The surface this nanobody has to cover is a patch of strands and neighbouring loops on a DUF11 domain-containing protein from Gammaproteobacteria, with oily, polar and charged side chains lying close together. All structures and binding effects described here are computed, and none is measured in a laboratory.

Target sequence: MIKKLTLALSLALMSTFVSAEVTLTNSMFEVVTITAADGSTTDQWQKPDKLVPGERVGYQVEVNNQGTEPAADIVIANPIPEHTEYVQDSAKGLGTQIEFSVDNGKTFALPAQLFVEQNGERVQAQAADYTQVRWKLNQPLAAGTSLTVQYIVKIK

Starting nanobody: QVQLQESGGGLVQAGGSLKLSCTASGLVSSIDDMGWFRQIARKKREFVASIIIGSDVTNYLDSVKGRFIISRDDAKNTLYLQMNSLKPEDTAVYYCAAAVSSRGGDPDSAPIYWGQGTQVTVSS

Co-folded model of the target and the binder:
Amino acid sequence: MIKKLTLALSLALMSTFVSAEVTLTNSMFEVVTITAADGSTTDQWQKPDKLVPGERVGYQVEVNNQGTEPAADIVIANPIPEHTEYVQDSAKGLGTQIEFSVDNGKTFALPAQLFVEQNGERVQAQAADYTQVRWKLNQPLAAGTSLTVQYIVKIK
Amino acid sequence: QVQLQESGGGLVQAGGSLKLSCTASGLVSSIDDMGWFRQIARKKREFVASIIIGSDVTNYLDSVKGRFIISRDDAKNTLYLQMNSLKPEDTAVYYCAAAVSSRGGDPDSAPIYWGQGTQVTVSS
Repeated sequence: MIKKLTLALSLALMSTFVSAEVTLTNSMFEVVTITAADGSTTDQWQKPDKLVPGERVGYQVEVNNQGTEPAADIVIANPIPEHTEYVQDSAKGLGTQIEFSVDNGKTFALPAQLFVEQNGERVQAQAADYTQVRWKLNQPLAAGTSLTVQYIVKIK
Repeated sequence: QVQLQESGGGLVQAGGSLKLSCTASGLVSSIDDMGWFRQIARKKREFVASIIIGSDVTNYLDSVKGRFIISRDDAKNTLYLQMNSLKPEDTAVYYCAAAVSSRGGDPDSAPIYWGQGTQVTVSS
């Protein structure tokens, strides 16, 4: 039996039935670029230290199906925090469709389908225009399975 | 634009081990994460394990957690799945998958590329 779930965070008694089977855990990291001697670069995710403008913050969101049935229609949505800018192409999650909002979550679409007004013209939105990110799982989350998605923002 | 080639499947007795490999070629710089799925006869393809490139975050199906270990060799663009303590219910065709960037512009919705699969058979 597949359950349809809107994602909810809770350990509270009043929401135990909805959140008791599916849980969300958010983790925050500092993301630092490491350059090797040959000029190649990698990103290192580490415990946050003092964060200043120009530094990058990574978010990892774990959804866990603690139930005995597959969970259908799982959607994970997180804000692009105020005073940060989404880092282009940083949202990741195998087995999901990744969409964004430019209107504080009123609507979501794929990057190619998002537009804003600029100088009286409708132009394709850029990463700086994004206000939220959303992952829609492409298939039910199997019982006892976790999925972690991530994205990176830069502090303004 | 990404090609995936699996290897390492085979026949093994229950309790045994196998190591699957998946080598990526083509436009590999666009790969965001990689993973393994499996298809048990007459069932839908199910997620097994994944790894996000860069952060090395891993995800596992609960029934394989502690028995299967996903890893990646970035220099070889090769994904591995070490499968230990195999059970007959692990019998399936195992598929390598790679998700590519879903950037602004005109991409297809976050395409997933698949390998052709490698059979794992666990006898009781």

Numbering runs sequentially along each chain, without an antibody scheme. Replaced residues always belong to the binder, and the residues they touch belong to the target. Each trial is compared with the working design, the best so far.

What do Asp32→Trp and Asp33→Met do in CDR1? The starting nanobody has no reliable placement on the target, so neither aspartate has known partners.

Result: Predicted affinity falls. Trading two charges for hydrophobic bulk still leaves the binder unplaced, with no contacts to explain the loss.

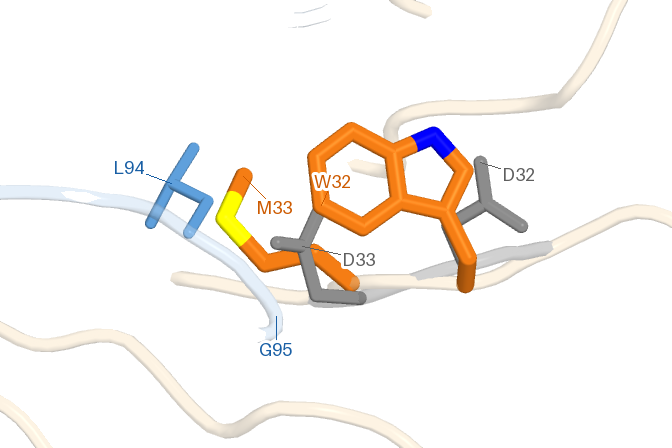
Asp32→Trp and Asp33→Met near target Leu94 and Gly95, with old side chains gray, new ones orange and target residues blue. Each close-up shows one of several predicted models, with close polar atoms joined by dashes; some don't hold up in repeat predictions, and the text doesn't count them.

How does CDR2 respond to Ile53→Phe and Val57→Tyr? These positions also have no established contacts.

Result: The variant scores below the start. The aromatic rings bring no settled pose, and the cause remains unclear.

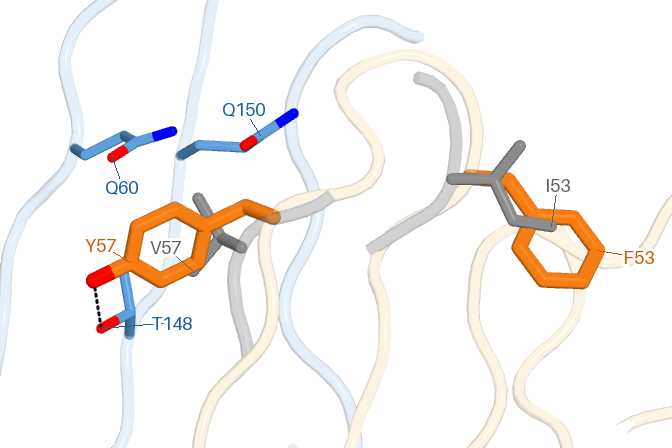
Ile53→Phe and Val57→Tyr with target Gln60, Thr148 and Gln150.

What about Ser101→Gly and Arg103→Asn in CDR3, where partners are likewise unknown?

Result: A large predicted gain makes this the working design. The binder now has a defined pose. Asn103 rests against target Gln88 and Asp89, its backbone hydrogen-bonding to Asp89, which Gly101 grazes. A more flexible, less bulky loop may settle more easily, though neither replacement can take the credit alone.

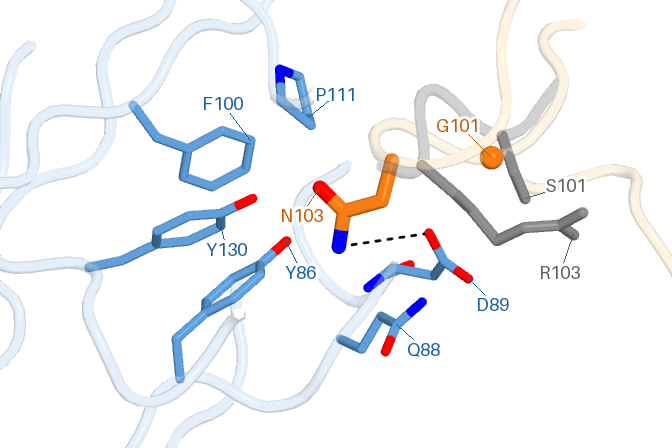
Ser101→Gly and Arg103→Asn with target Gln88, Asp89 and Phe100.

What follows from Gly54→Leu in CDR2 and Pro107→Glu in CDR3? The glycine skims target Asp43, and the proline skims Ala112.

Result: Predicted affinity decreases sharply, and the pose becomes uncertain. Glycine and proline can shape a loop while touching little, which may be their role here.

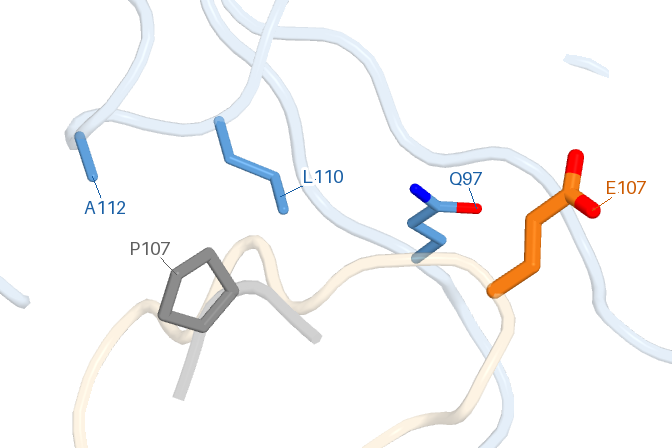
Pro107→Glu with target Gln97, Leu110 and Ala112.

How do Ser55→Tyr and Ser102→Gly fare? Ser55, in CDR2, lies against target Trp45 and hydrogen-bonds to Gln150, while Ser102, in CDR3, contacts Ile98.

Result: The pair scores far below the working design and has no dependable pose. Tyrosine may be too long to reproduce serine's bond, and glycine gives up side-chain packing.

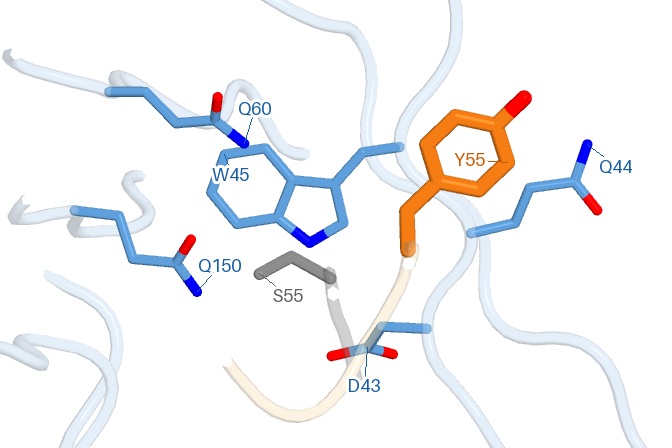
Ser55→Tyr with target Trp45, Gln60 and Gln150.

What happens with Ser102→Arg and Asn103→Pro? Ser102 touches target Ile98, and Asn103 contacts Gln88 and bonds through its backbone to Asp89.

Result: The predicted loss is large, with no clear placement. Proline lacks a backbone NH to donate, and arginine may crowd the space beside Ile98.

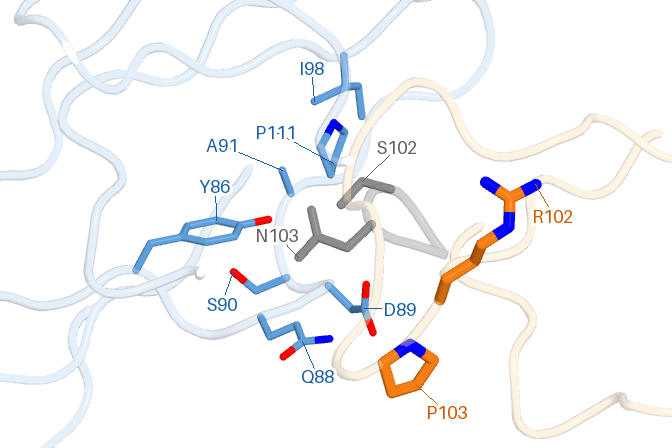
Ser102→Arg and Asn103→Pro with target Gln88, Asp89 and Ile98.

What comes of Asn59→Ser and Asn103→Tyr? Asn59, in CDR2, leans on target Leu147 and hydrogen-bonds to the backbone of Thr148. Asn103 sits by Gln88 and Asp89.

Result: Predicted affinity falls steeply, leaving the pose unresolved. Serine may be too short to reach the target strand, or tyrosine too large for its site.

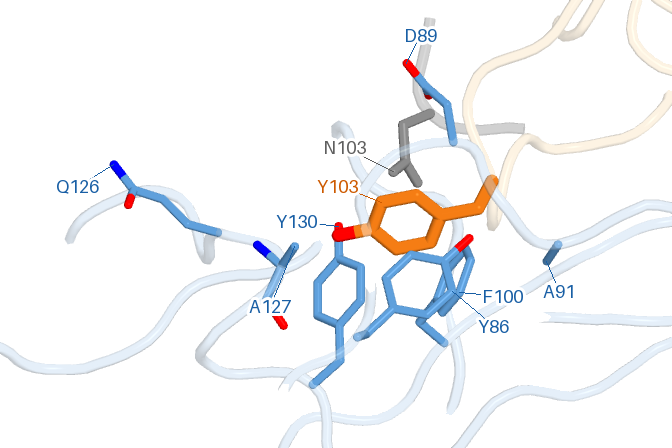
Asn103→Tyr with target Tyr86, Asp89 and Phe100.

What is the effect of Ser102→Asn and Gly104→Asp in CDR3? The serine packs against target Ile98, and the glycine brushes Asp89.

Result: This pair is predicted to be deleterious. A pose survives, but Asn102 only brushes Asp89, Ile98, Phe100 and Pro111, and Asp104 makes glancing contact with Pro111 and Ala112. Binder Asp32, Asp62 and Asn103 lose their backbone hydrogen bonds to target Lys92, Thr145 and Asp89, respectively. Repulsion between the new aspartate and Asp89 could be shifting the loop.

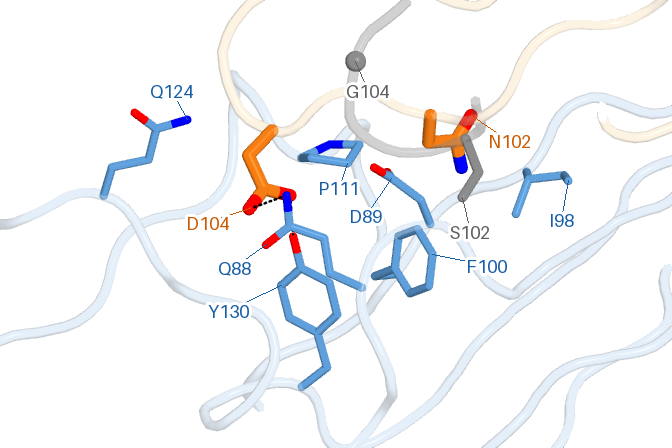
Ser102→Asn and Gly104→Asp with target Asp89, Ile98 and Pro111.

Where do Asp32→Asn and Asn59→Lys lead? Asp32 packs against target Lys92 and bonds to it through its backbone, while Asn59 engages Leu147 and Thr148.

Result: They score well below the working design, and no convincing pose remains. Removing a negative charge beside Lys92 may hurt, as may swapping a compact amide for a long cation.

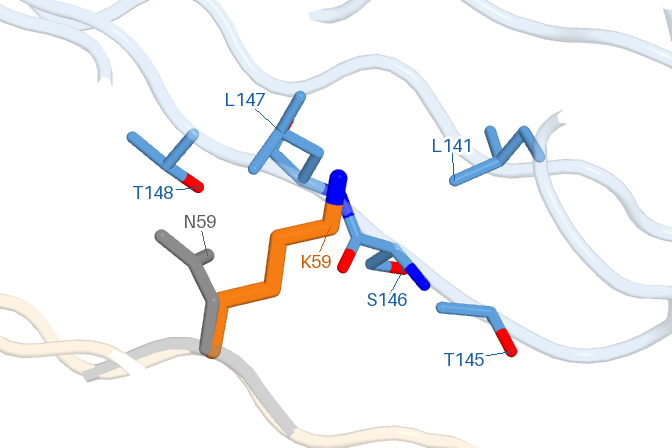
Asn59→Lys with target Ser146, Leu147 and Thr148.

What do Asp33→Pro and Ile53→Lys bring? Asp33 touches target Leu94 and hydrogen-bonds to the backbone of Gly93 and Leu94. The backbone of Ile53 bonds to Lys92.

Result: Predicted affinity rises substantially, and both replacements enter the working design. Pro33 nestles against Lys92, Gly93 and Leu94, whereas Lys53 merely grazes Gln150. Binder Phe47 gains packing on target Thr145, and Asn59 now touches and bonds to Ser146. Backbone bonds from binder Asp32 to Lys92 and binder Arg45 to Gln139 disappear, as does the packing of binder Ser50 on Leu94. Proline's rigid, nonpolar ring plausibly suits this target loop, although the pair cannot yet be separated.

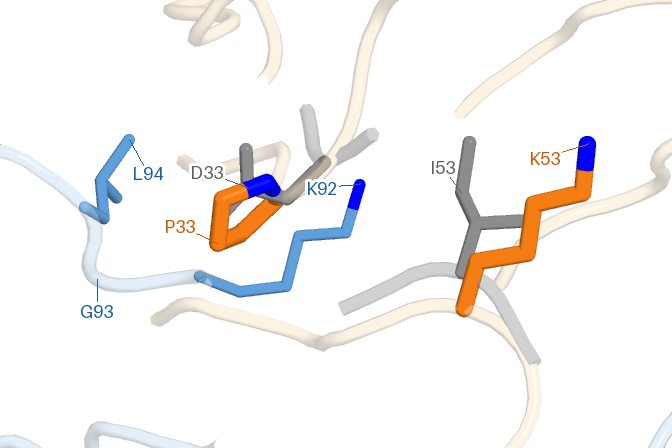
Asp33→Pro and Ile53→Lys with target Lys92, Gly93 and Leu94.

How does the design take Ser55→Arg and Pro107→Ile? Ser55 still meets target Trp45 and Gln150, and Pro107 now packs against Leu110.

Result: A large predicted loss follows, and the placement is no longer reliable. Arginine may not fit where serine does, and isoleucine lacks proline's hold on the backbone.

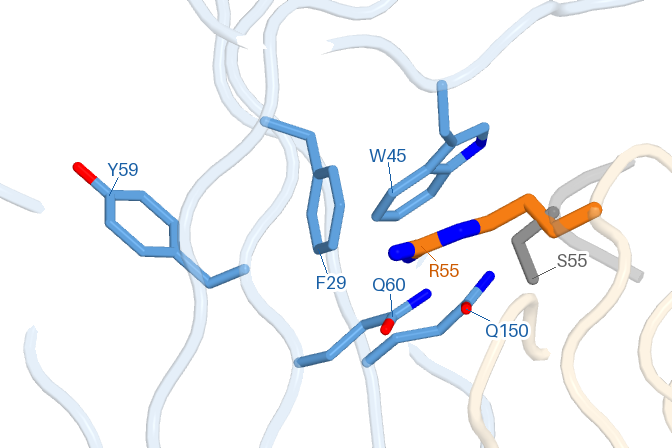
Ser55→Arg with target Trp45, Gln60 and Gln150.

What about Ser50→Trp and Asn59→Tyr in CDR2? Ser50 lightly touches target Leu94. Asn59 lies along Ser146 and Leu147, hydrogen-bonding to Ser146 and Thr148.

Result: Predicted affinity decreases greatly, with no settled pose. The rings probably need more room than is available, and tyrosine is unlikely to copy the amide's bonds.

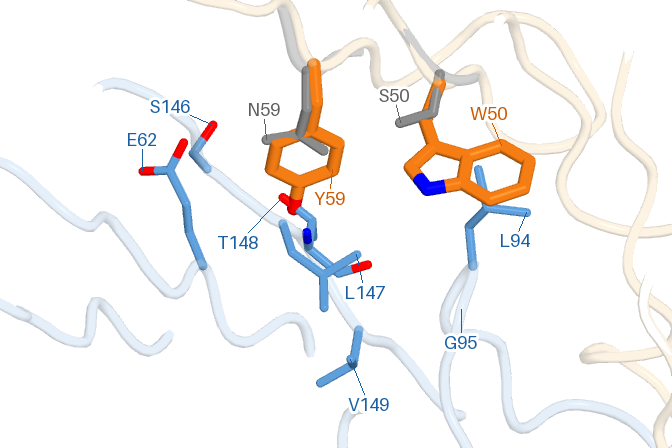
Ser50→Trp and Asn59→Tyr with target Leu94, Ser146 and Thr148.

What changes with Pro33→Ser and Asn103→Lys? The proline covers target Lys92, Gly93 and Leu94, and the asparagine touches Asp89.

Result: The variant scores far below the working design and cannot be placed with confidence. Serine gives up the ring's packing and rigidity, and any attraction between lysine and Asp89 apparently fails to compensate.

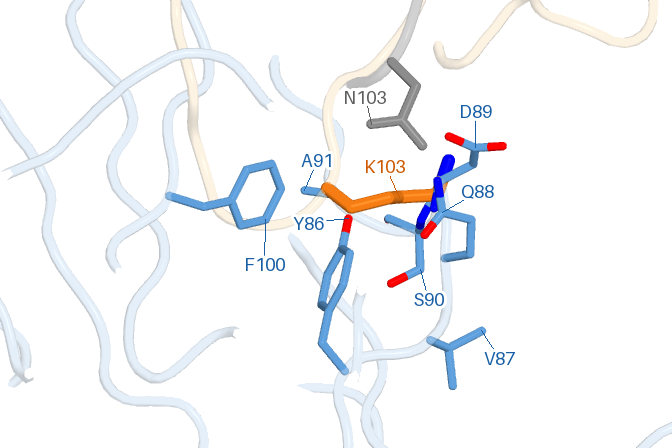
Asn103→Lys with target Tyr86, Asp89 and Phe100.

How do Pro33→Ile and Ile52→Tyr compare? Pro33 spans target Lys92 to Leu94, and Ile52, in CDR2, packs against Lys92 and Gln150.

Result: Predicted affinity falls, though the pose holds. Tyr52 keeps isoleucine's partners and adds packing and a hydrogen bond to the backbone of Thr148, but Ile33 retains only Leu94. The poorer fit at position 33 may outweigh what tyrosine adds.

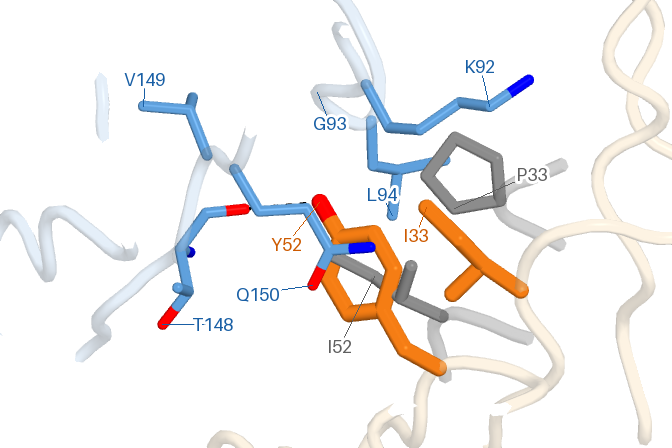
Pro33→Ile and Ile52→Tyr with target Lys92, Leu94 and Thr148.

What do Gly54→Phe and Val57→Leu do to CDR2? Gly54 skims target Asp43 and Trp45, and Val57 rests on Thr148.

Result: They are predicted to be strongly deleterious, and the pose becomes doubtful. As with leucine earlier, a bulky side chain at 54 may distort the turn, though Leu57 could also contribute.

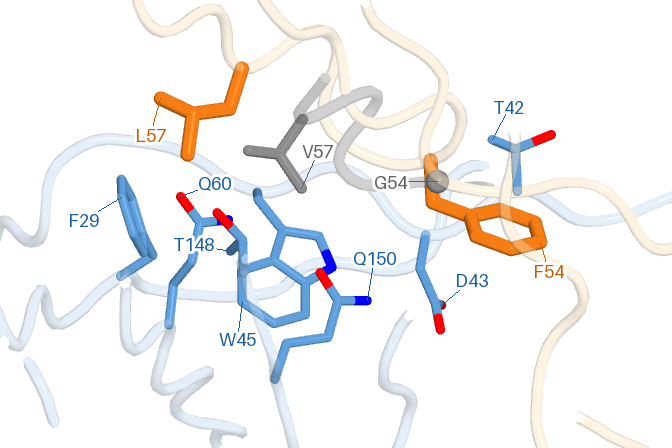
Gly54→Phe and Val57→Leu with target Asp43, Trp45 and Thr148.

What happens with Lys53→Ile and Ser102→Ala? Lys53 grazes target Gln150, and Ser102 now has only faint contact with Asp89, Ile98, Phe100 and Pro111.

Result: Predicted affinity increases, and this becomes the working design. Ala102 packs against Phe100, where a small nonpolar side chain plausibly fits better than a hydroxyl. The restored Ile53 has no lasting target contact. Since lysine proves dispensable, Pro33 looks the likelier source of their earlier joint gain.

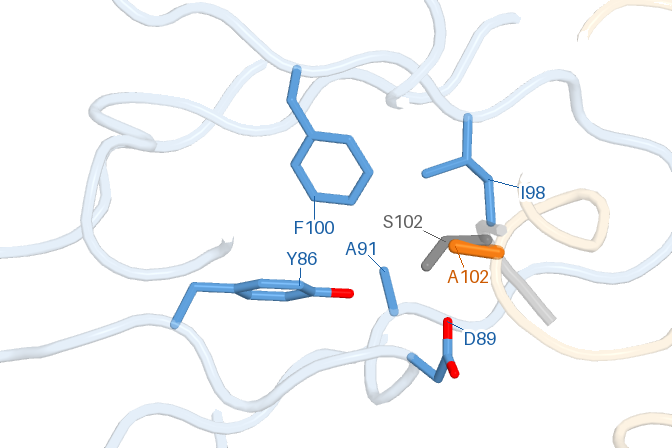
Ser102→Ala with target Asp89, Ile98 and Phe100.

What follows from Asn59→Arg and Asn103→Glu? Asn59 bonds along the target strand from Ser146 to Thr148. Asn103 now hydrogen-bonds to the backbone of Ile98 and touches Leu110.

Result: Predicted affinity falls a long way, with no trustworthy pose. Longer, charged side chains probably cannot match the amides' close fit to the target backbone.

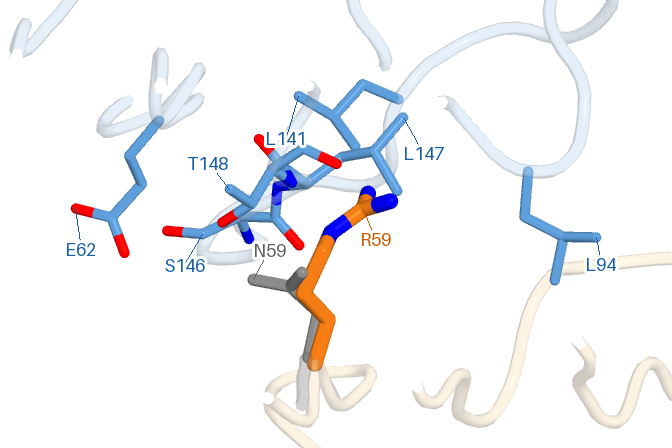
Asn59→Arg with target Ser146, Leu147 and Thr148.

How do Gly35→Asn and Ser55→Leu fare? Gly35, in CDR1, brushes target Leu94, while Ser55 packs against Trp45 and bonds to Gln150.

Result: The predicted loss is large, and the binder lacks a clear pose. Leucine cannot form serine's hydrogen bond, and asparagine may crowd Leu94.

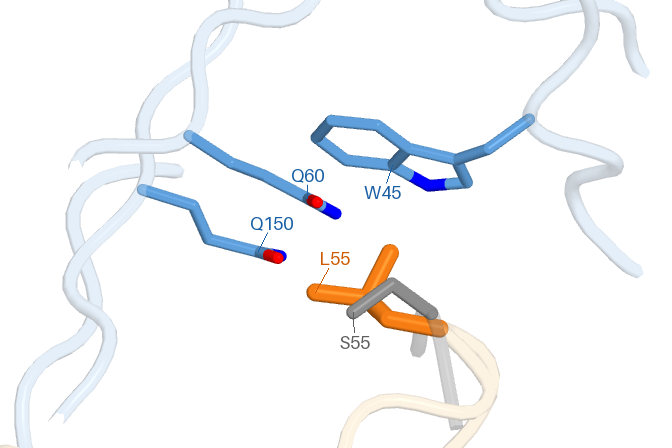
Ser55→Leu with target Trp45, Gln60 and Gln150.

The best design overall carries Asp33→Pro, Ser101→Gly, Ser102→Ala and Arg103→Asn. It scores far above the start, and its interface is predicted with confidence.

Final nanobody: QVQLQESGGGLVQAGGSLKLSCTASGLVSSIDPMGWFRQIARKKREFVASIIIGSDVTNYLDSVKGRFIISRDDAKNTLYLQMNSLKPEDTAVYYCAAAVGANGGDPDSAPIYWGQGTQVTVSS

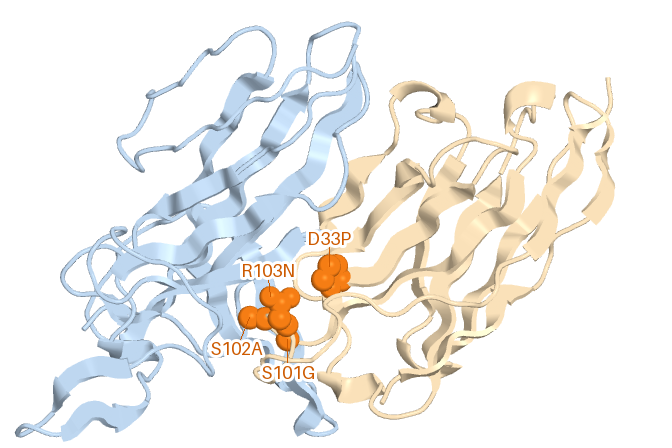
The final complex, with the target pale blue, the binder pale orange and side chains that differ from the start as orange spheres.

Against this target, the predictions favor compact side chains in close contact. Target Leu94 is surrounded by binder Pro33, Phe37, Ser50 and Ile112, while binder Asp32, Pro33 and Ile52 meet target Lys92. Position 33 does best with proline's rigid, nonpolar ring. In CDR2, the models favor a small hydroxyl at 55 for target Trp45 and Gln150, and an amide at 59 for the strand from Ser146 to Thr148. Binder Val57, Phe47 and Asp62 extend that contact over target Thr148, Thr145 and Gly144. In CDR3, they favor glycine at 101, a small nonpolar residue at 102 against target Phe100, and asparagine at 103 bonding to the backbone of target Ile98.

The changes to avoid are bulk at binder positions 54 and 55, long or charged side chains at 59 and 103, an acid at 104, and the loss of Pro107. Because every replacement is tested with a partner, these preferences are inferences, best supported where several variants at a position agree.